The target is a bacterial ACT domain-containing protein.

Target sequence: MENKPGKINRITGILQKEEINLKAMTIADSGTFGIVKIMTDNNKKAFNVLKKDNFLVSYQDVVVVEIQDRVGAFHYVAKILEDEKINIEDAYGFIIEADKKAVLILKVAEPKKVETLLKKQGYKLIEDF

Starting minibinder sequence: SLSPEEAEAARRREARIQFLLRGYEIEDRREREGGAAGIEVVIPLDVPDDDVASIYAEAERRDRERRAAQ

Computed backbone of the complex, before any changes:
Amino acid sequence: MENKPGKINRITGILQKEEINLKAMTIADSGTFGIVKIMTDNNKKAFNVLKKDNFLVSYQDVVVVEIQDRVGAFHYVAKILEDEKINIEDAYGFIIEADKKAVLILKVAEPKKVETLLKKQGYKLIEDF
Amino acid sequence: SLSPEEAEAARRREARIQFLLRGYEIEDRREREGGAAGIEVVIPLDVPDDDVASIYAEAERRDRERRAAQ
């Protein structure tokens, strides 16, 4: 039985072998177990290969929003949500084009409400991720 | 009755089953409505790998019962 470092190496190794591009990864604590959260260029394939390799794997609803890759971009999104009393439970992201475009991945209680709010504020939502 | 260790193991197993069940509901909704989803993978620090198949079997059994009741 492997601890966290061995499990992370096995996950990333499988993705590399299957030529799946790992866009973002973070580690969270669910209270009773640890969770690796990942976003890839082919999440359906990633899900299937990890399940086949005996991992407990699941989907989680997220809001995926395109932001500018510059100072303060996340703060502006966070401020909009704070003004509406919306808690951001989790956040991670990745760069699409350095100094121009990045992606922010948000875990929130009401994803559709947040998507609607951010669209109204002029943000581009990536809804088919 | 269950020892404290046995009760804790049962709670941890149940949490993993619920993790999978929540994911099955999200898969169903995404197939109907679309939407963005990320992938979560459990890091089973205290659970042996040999329990994974039994956890999937139980979660899939409960999911079939849920679907049949709809």

All structures and outcomes below were computed with a structural model, so they are plausible but have not been measured.

Round 1 introduced I39Q and P44A into the binder, and the pair came out ahead in the prediction. The binder's strand, paired with target strands on both sides, slid by two residues. Ile39 had lain against the target's Ile38, Ala46 and Phe47; Val41 now took over beside Ile38, while Gln39 moved outward, touching the target's Tyr59 and bonding to Asn43 through its backbone. Pro44 had rested on the target's Lys7, whereas Ala44 touched Phe33 and paired with the backbone of Leu56. Alanine has the backbone NH that proline lacks, which may have favored the new alignment, although neither substitution was tested alone. This design became the current lead.

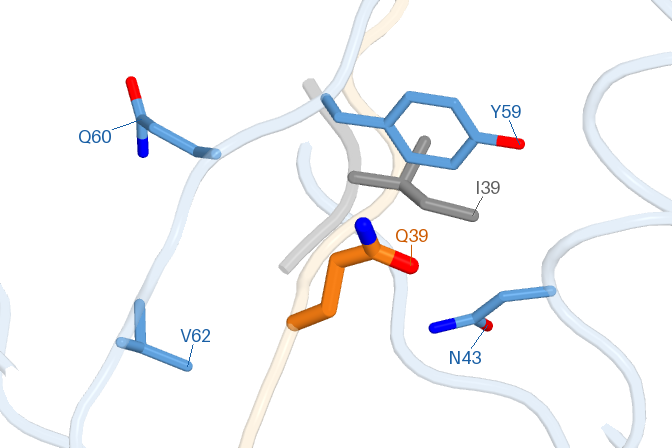
I39Q beside target Asn43, Tyr59, Gln60 and Val62, with the old binder laid onto the new pose, the old side chain gray, the new one orange and target residues blue. Only one of the repeated predictions is pictured each time, with dashes for its possible hydrogen bonds; the description keeps to bonds found in a majority of the models.

With E40D and V52T in round 2, the modelled interaction got weaker. The binder's Glu40 had paired with the backbone of the target's Gln60 and hydrogen-bonded to Gln60 and Tyr92. The pose shifted, leaving Asp40 bonded to the target's Asn43 instead. Thr52, in the binder's second helix, added a bond to the target's Asn54 backbone, but the first helix lost contacts with Thr32 and Phe33. Aspartate is a poor strand former and may have unsettled the pairing. Both substitutions were dropped.

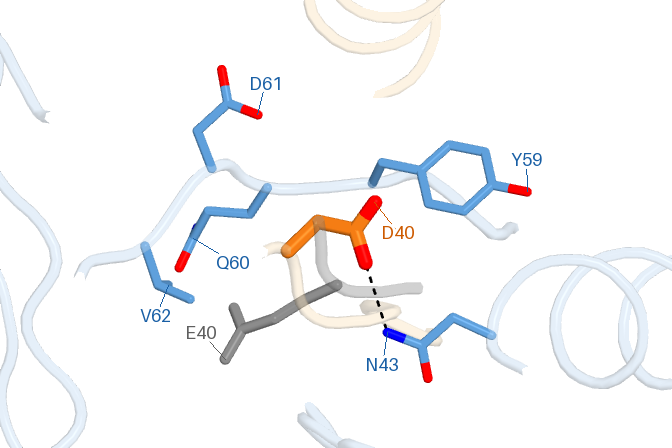
E40D near target Asn43, Tyr59, Gln60, Asp61 and Val62, with the old binder laid onto the new pose.

Round 3, V41Q with L45V, ranked worse than the current lead. The strand slid again. Gln41 abandoned valine's pairing with the target's Ile38 for a site by Tyr59 and Asp61, and Val45 left leucine's place at Gly34 for the pocket by Ile11 and Phe55. A polar side chain at 41 probably suited the hydrophobic site by Ile38 poorly, pushing the strand out of register. The lead was unchanged.

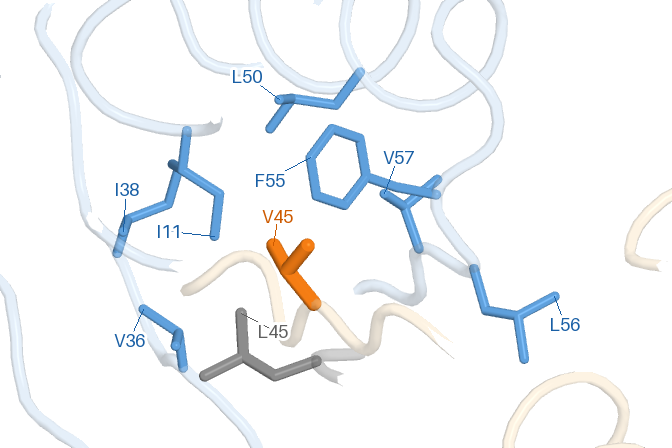
L45V among target Ile11, Val36, Ile38, Leu50 and Phe55 to Val57, with the old binder laid onto the new pose.

In round 4, G38L and I43V left the prediction about where it was. Leu38, in the loop before the binder's strand, kept glycine's backbone pairing with the target's Val62 and added contact with Val64 and Phe129. The smaller Val43 still touched the target's Ile11 and Phe55 but no longer reached Ile38, Leu50 or Val57. Gain and loss may have cancelled, or both may have mattered little. Neither was kept.

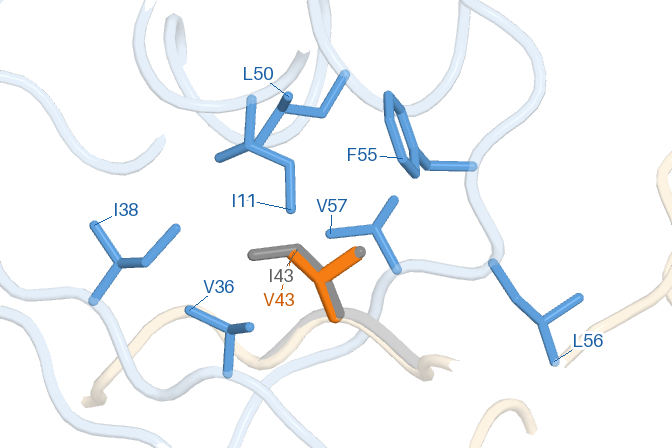
I43V with target Ile11, Val36, Ile38, Leu50 and Phe55 to Val57.

Round 5 combined L20W with V41K and fell far behind in the prediction. The variant could not be placed reliably on the target, so only the old contacts offered clues. Leu20, in the binder's first helix, had touched the target's Leu56, where tryptophan might have been too bulky. Lysine at 41 would have put a charge against the target's Ile38, plausibly a harsher version of the mismatch in round 3. The pair was discarded.

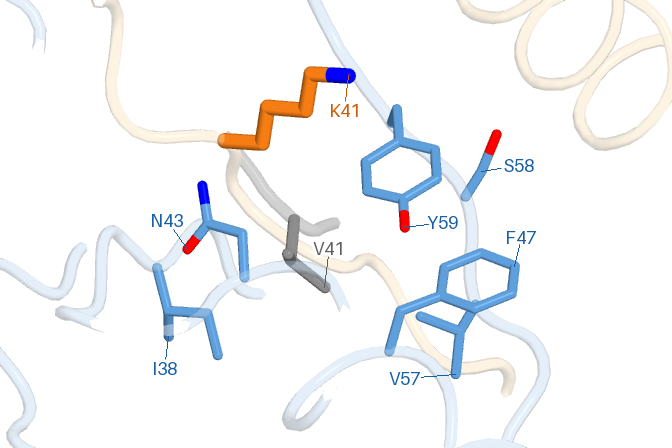
V41K near target Ile38, Asn43, Phe47 and Val57 to Tyr59, with the variant laid onto the earlier design's pose.

I26V and G38W, in round 6, were predicted to be harmless but no help. Val26 only grazed the target's Tyr59, where isoleucine had made firm contact, and the binder's first helix lost its bonds to Ser58. Trp38 spread over the target's Met39, Val64 and Glu127 to Phe129 and bonded to the Ile126 backbone. That extra surface brought no net gain, and the lead stood.

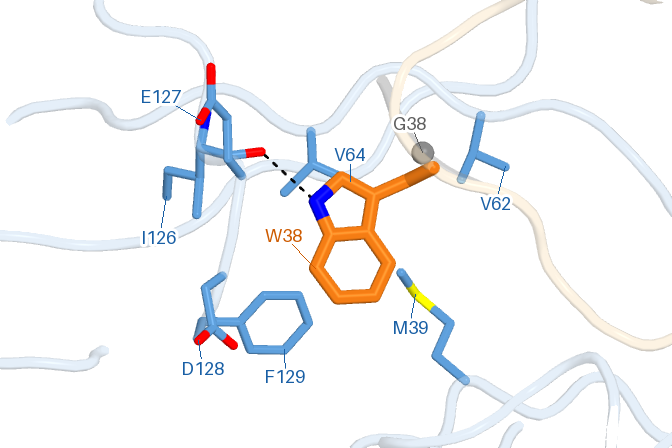
G38W with target Met39, Val62, Val64 and Ile126 to Phe129.

Round 7 placed F19L and R30K in the binder's first helix, and the design ranked about the same. Leu19 retained phenylalanine's contacts with the target's Phe33 and Ser58 but gave up Leu56 and Val57. Lys30 found no stable partner, whereas arginine had formed a salt bridge with the target's Asp61. Neither the ring nor the bridge seemed essential. The substitutions were not adopted.

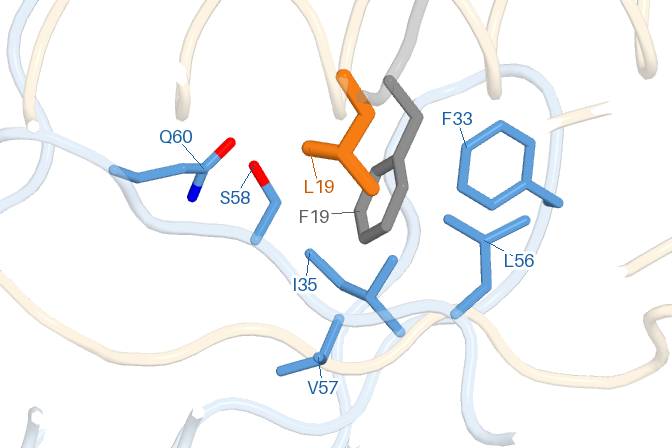
F19L with target Phe33, Ile35, Leu56 to Ser58 and Gln60.

The modelled interaction was essentially unchanged by D46Q and Y56F in round 8. Asp46, in the loop after the binder's strand, had only brushed the target's Met1 and Gly34, and Gln46 touched Glu2. In the second helix, Phe56 still lay on the target's Lys51 and Leu56, but without a hydroxyl it lost the bonds to the Phe55 and Val57 backbone. Those bonds apparently contributed little, and the lead stayed as it was.

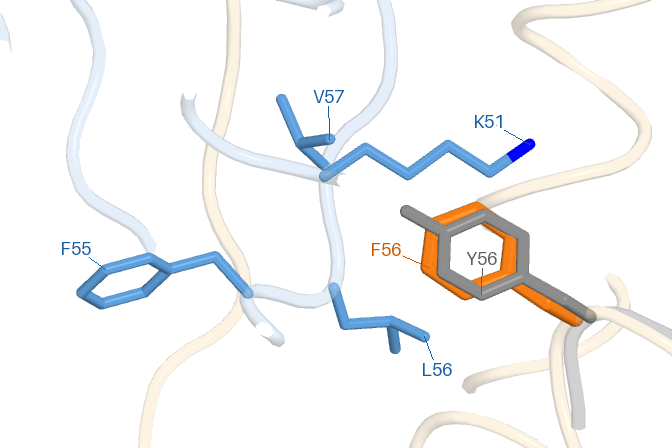
Y56F with target Lys51 and Phe55 to Val57.

Round 9 tried I26E and E40Q, which finished level with the current lead in the prediction. The binder's Glu26 traded contact with the target's Tyr59 for a salt bridge to Lys107, but also sat near the like-charged Asp61. Gln40 preserved glutamate's hydrogen bonds to the target's Gln60 and Tyr92, suggesting that this position did not need a charge. Neither substitution was carried forward.

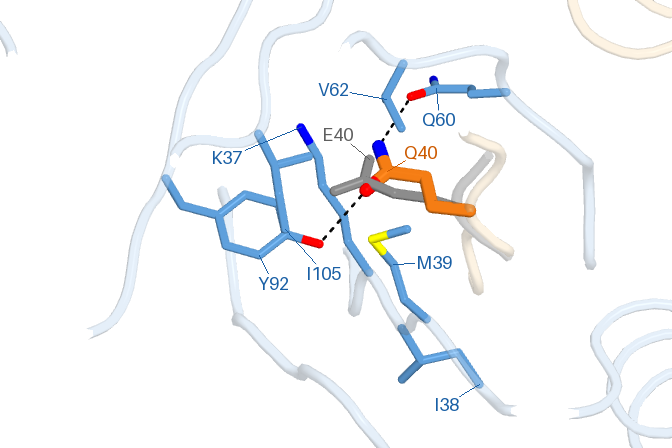
E40Q with target Lys37 to Met39, Gln60, Val62, Tyr92 and Ile105.

In round 10, A37S and V41I were predicted to be neutral. The hydroxyl of the binder's Ser37 added hydrogen bonds to the target's Glu115 and the Val64 backbone. Ile41 kept the pairing with the target's Ile38 and reached further, to Ala46 and Phe47. Unlike the variants with glutamine or lysine there, this one held its place, consistent with a need for a hydrophobic side chain at 41. The lead was retained.

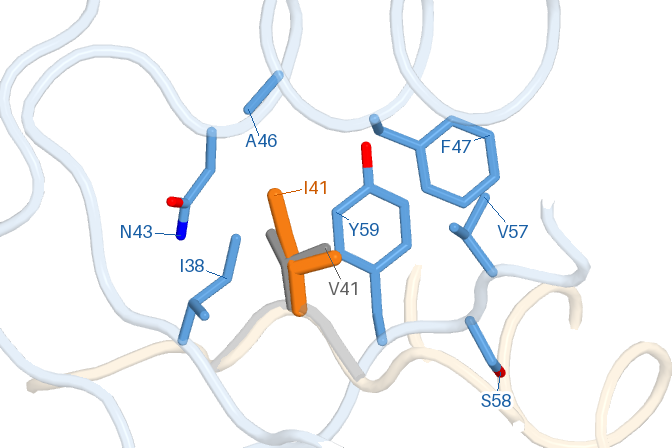
V41I with target Ile38, Asn43, Ala46, Phe47 and Val57 to Tyr59.

Round 11 brought R16V and A36P, and the modelled interaction got stronger. Val16, in the binder's first helix, touched the target's Phe33 and Leu56 as arginine had, but offered that hydrophobic patch a compact, uncharged side chain. Ala36 had only skimmed the target, whereas Pro36 settled against Asp61, Pro111, Lys112 and Glu115, and may also have stiffened the loop. Elsewhere, the binder's Arg12 reached the target's Phe33 and its Asp49 formed a salt bridge with Arg10, while its Phe19 lost some contacts. The credit could not be divided, and both substitutions entered the current lead.

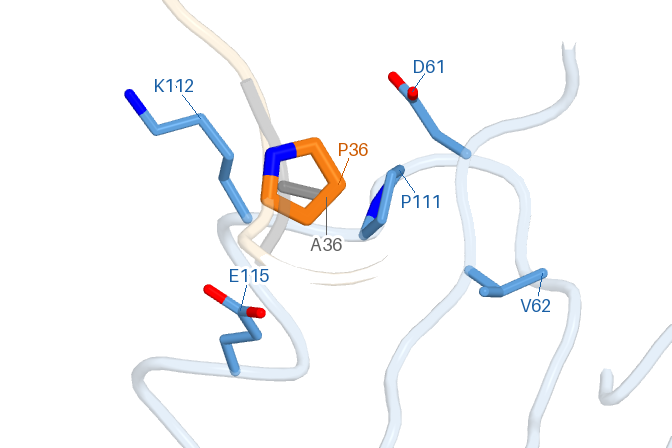
A36P with target Asp61, Val62, Pro111, Lys112 and Glu115.

G38W returned with E40S in round 12, and the design ranked no better or worse than the new lead. The binder's Trp38 again covered the target's Met39, Val64 and Phe129. Ser40 lost all of glutamate's side-chain contacts, including the bond to the target's Tyr92, yet kept the backbone pairing with Gln60. This hinted that the pairing mattered more than the side chain. The pair was set aside.

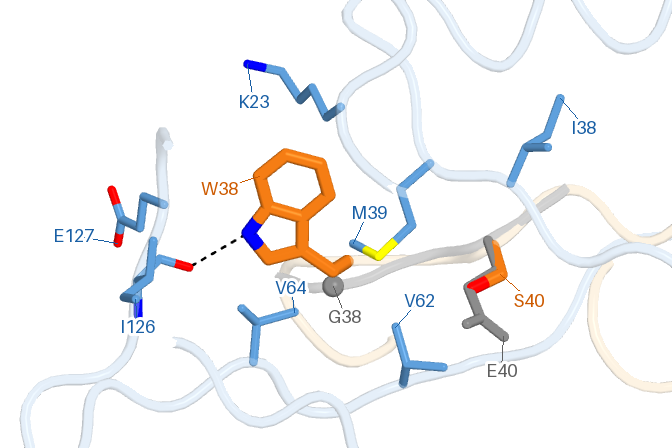
E40S and G38W with target Lys23, Ile38, Met39, Val62, Val64, Ile126 and Glu127.

Round 13 paired G38W with F19M, and the prediction hardly moved. The binder's Met19 matched phenylalanine's contacts with the target's Phe33 and Ser58 and added a backbone bond to Ser58. Trp38 made much the same contacts as before, and these did not explain why it had brought no gain with any partner. The lead was unchanged.

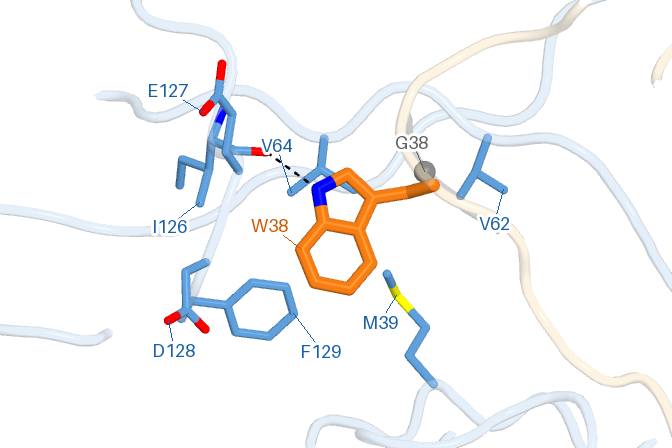
G38W with target Met39, Val62, Val64 and Ile126 to Phe129.

E27Q and E40S, in round 14, were predicted to make no real difference. Gln27, in the binder's first helix, stayed on the target's Tyr59 and removed a negative charge near Asp61. Ser40 again held only the backbone pairing with the target's Gln60. Its tolerance without Trp38 suggested that the trouble in round 2 lay with aspartate itself or with Thr52, rather than with losing glutamate's reach. Neither substitution was kept.

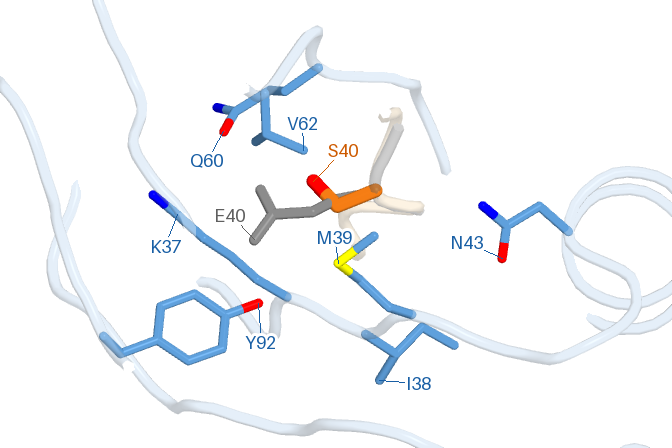
E40S with target Lys37 to Met39, Asn43, Gln60, Val62 and Tyr92.

Round 15 put I55L and E60D into the binder's second helix, and the result ranked alongside the current lead. Leu55 touched the target's Leu56 just as isoleucine had. The shorter Asp60 lost glutamate's salt bridge to the target's Lys51, which was apparently dispensable. The lead stood.

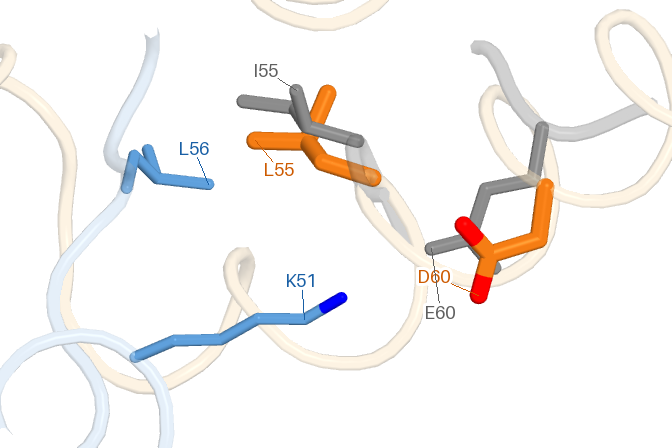
I55L and E60D with target Lys51 and Leu56.

In round 16, A37Y and V42T left the modelled interaction about as strong as before. The binder's Tyr37 extended to the target's Lys119 and Leu125, hydrogen-bonding to the lysine. Thr42, branched like valine, kept the pairing with the target's Ser58 and added a bond to its backbone, but lost contact with Ile35. Extra contacts from the loop again gave no net benefit, and the pair was not adopted.

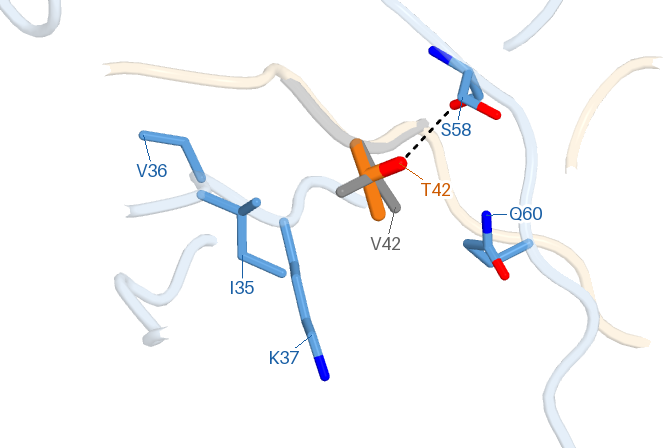
V42T with target Ile35 to Lys37, Ser58 and Gln60.

The best design overall was the lead from round 11, carrying R16V, A36P, I39Q and P44A. It ranked far better than the start, and its interface was predicted with confidence.

Final sequence: SLSPEEAEAARRREAVIQFLLRGYEIEDRREREGGPAGQEVVIALDVPDDDVASIYAEAERRDRERRAAQ

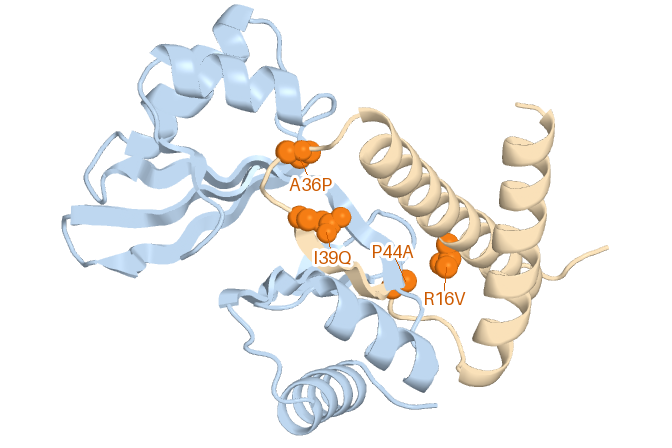
The final complex, with the target pale blue, the binder pale orange and the side chains that differ from the start as orange spheres.

Against this target, the predictions favor a binder strand paired on both sides: positions 41, 43 and 45 with the target's Ile38, Val36 and Gly34, and positions 38, 40, 42 and 44 with its Val62, Gln60, Ser58 and Leu56. They favor valine or isoleucine at 41 and 43, leucine at 45, and a residue with a backbone NH, such as alanine, at 44, together with a polar glutamine at 39. Position 40 accepts glutamate, glutamine or serine, and 42 valine or threonine. Around the strand, they favor hydrophobic side chains at 16, 19 and 55 and an aromatic one at 56, covering the target's Phe33 and Leu56, along with proline at 36 against its Pro111 and Lys112. Larger side chains at 37 and 38 and the salt bridges from 30 and 60 appear to matter little. The clearest things to avoid are a polar or charged residue at 41 and further slippage of the strand. Aspartate at 40, threonine at 52, valine at 45 and tryptophan at 20 also deserve caution, though each was seen only as half of a pair predicted to be harmful.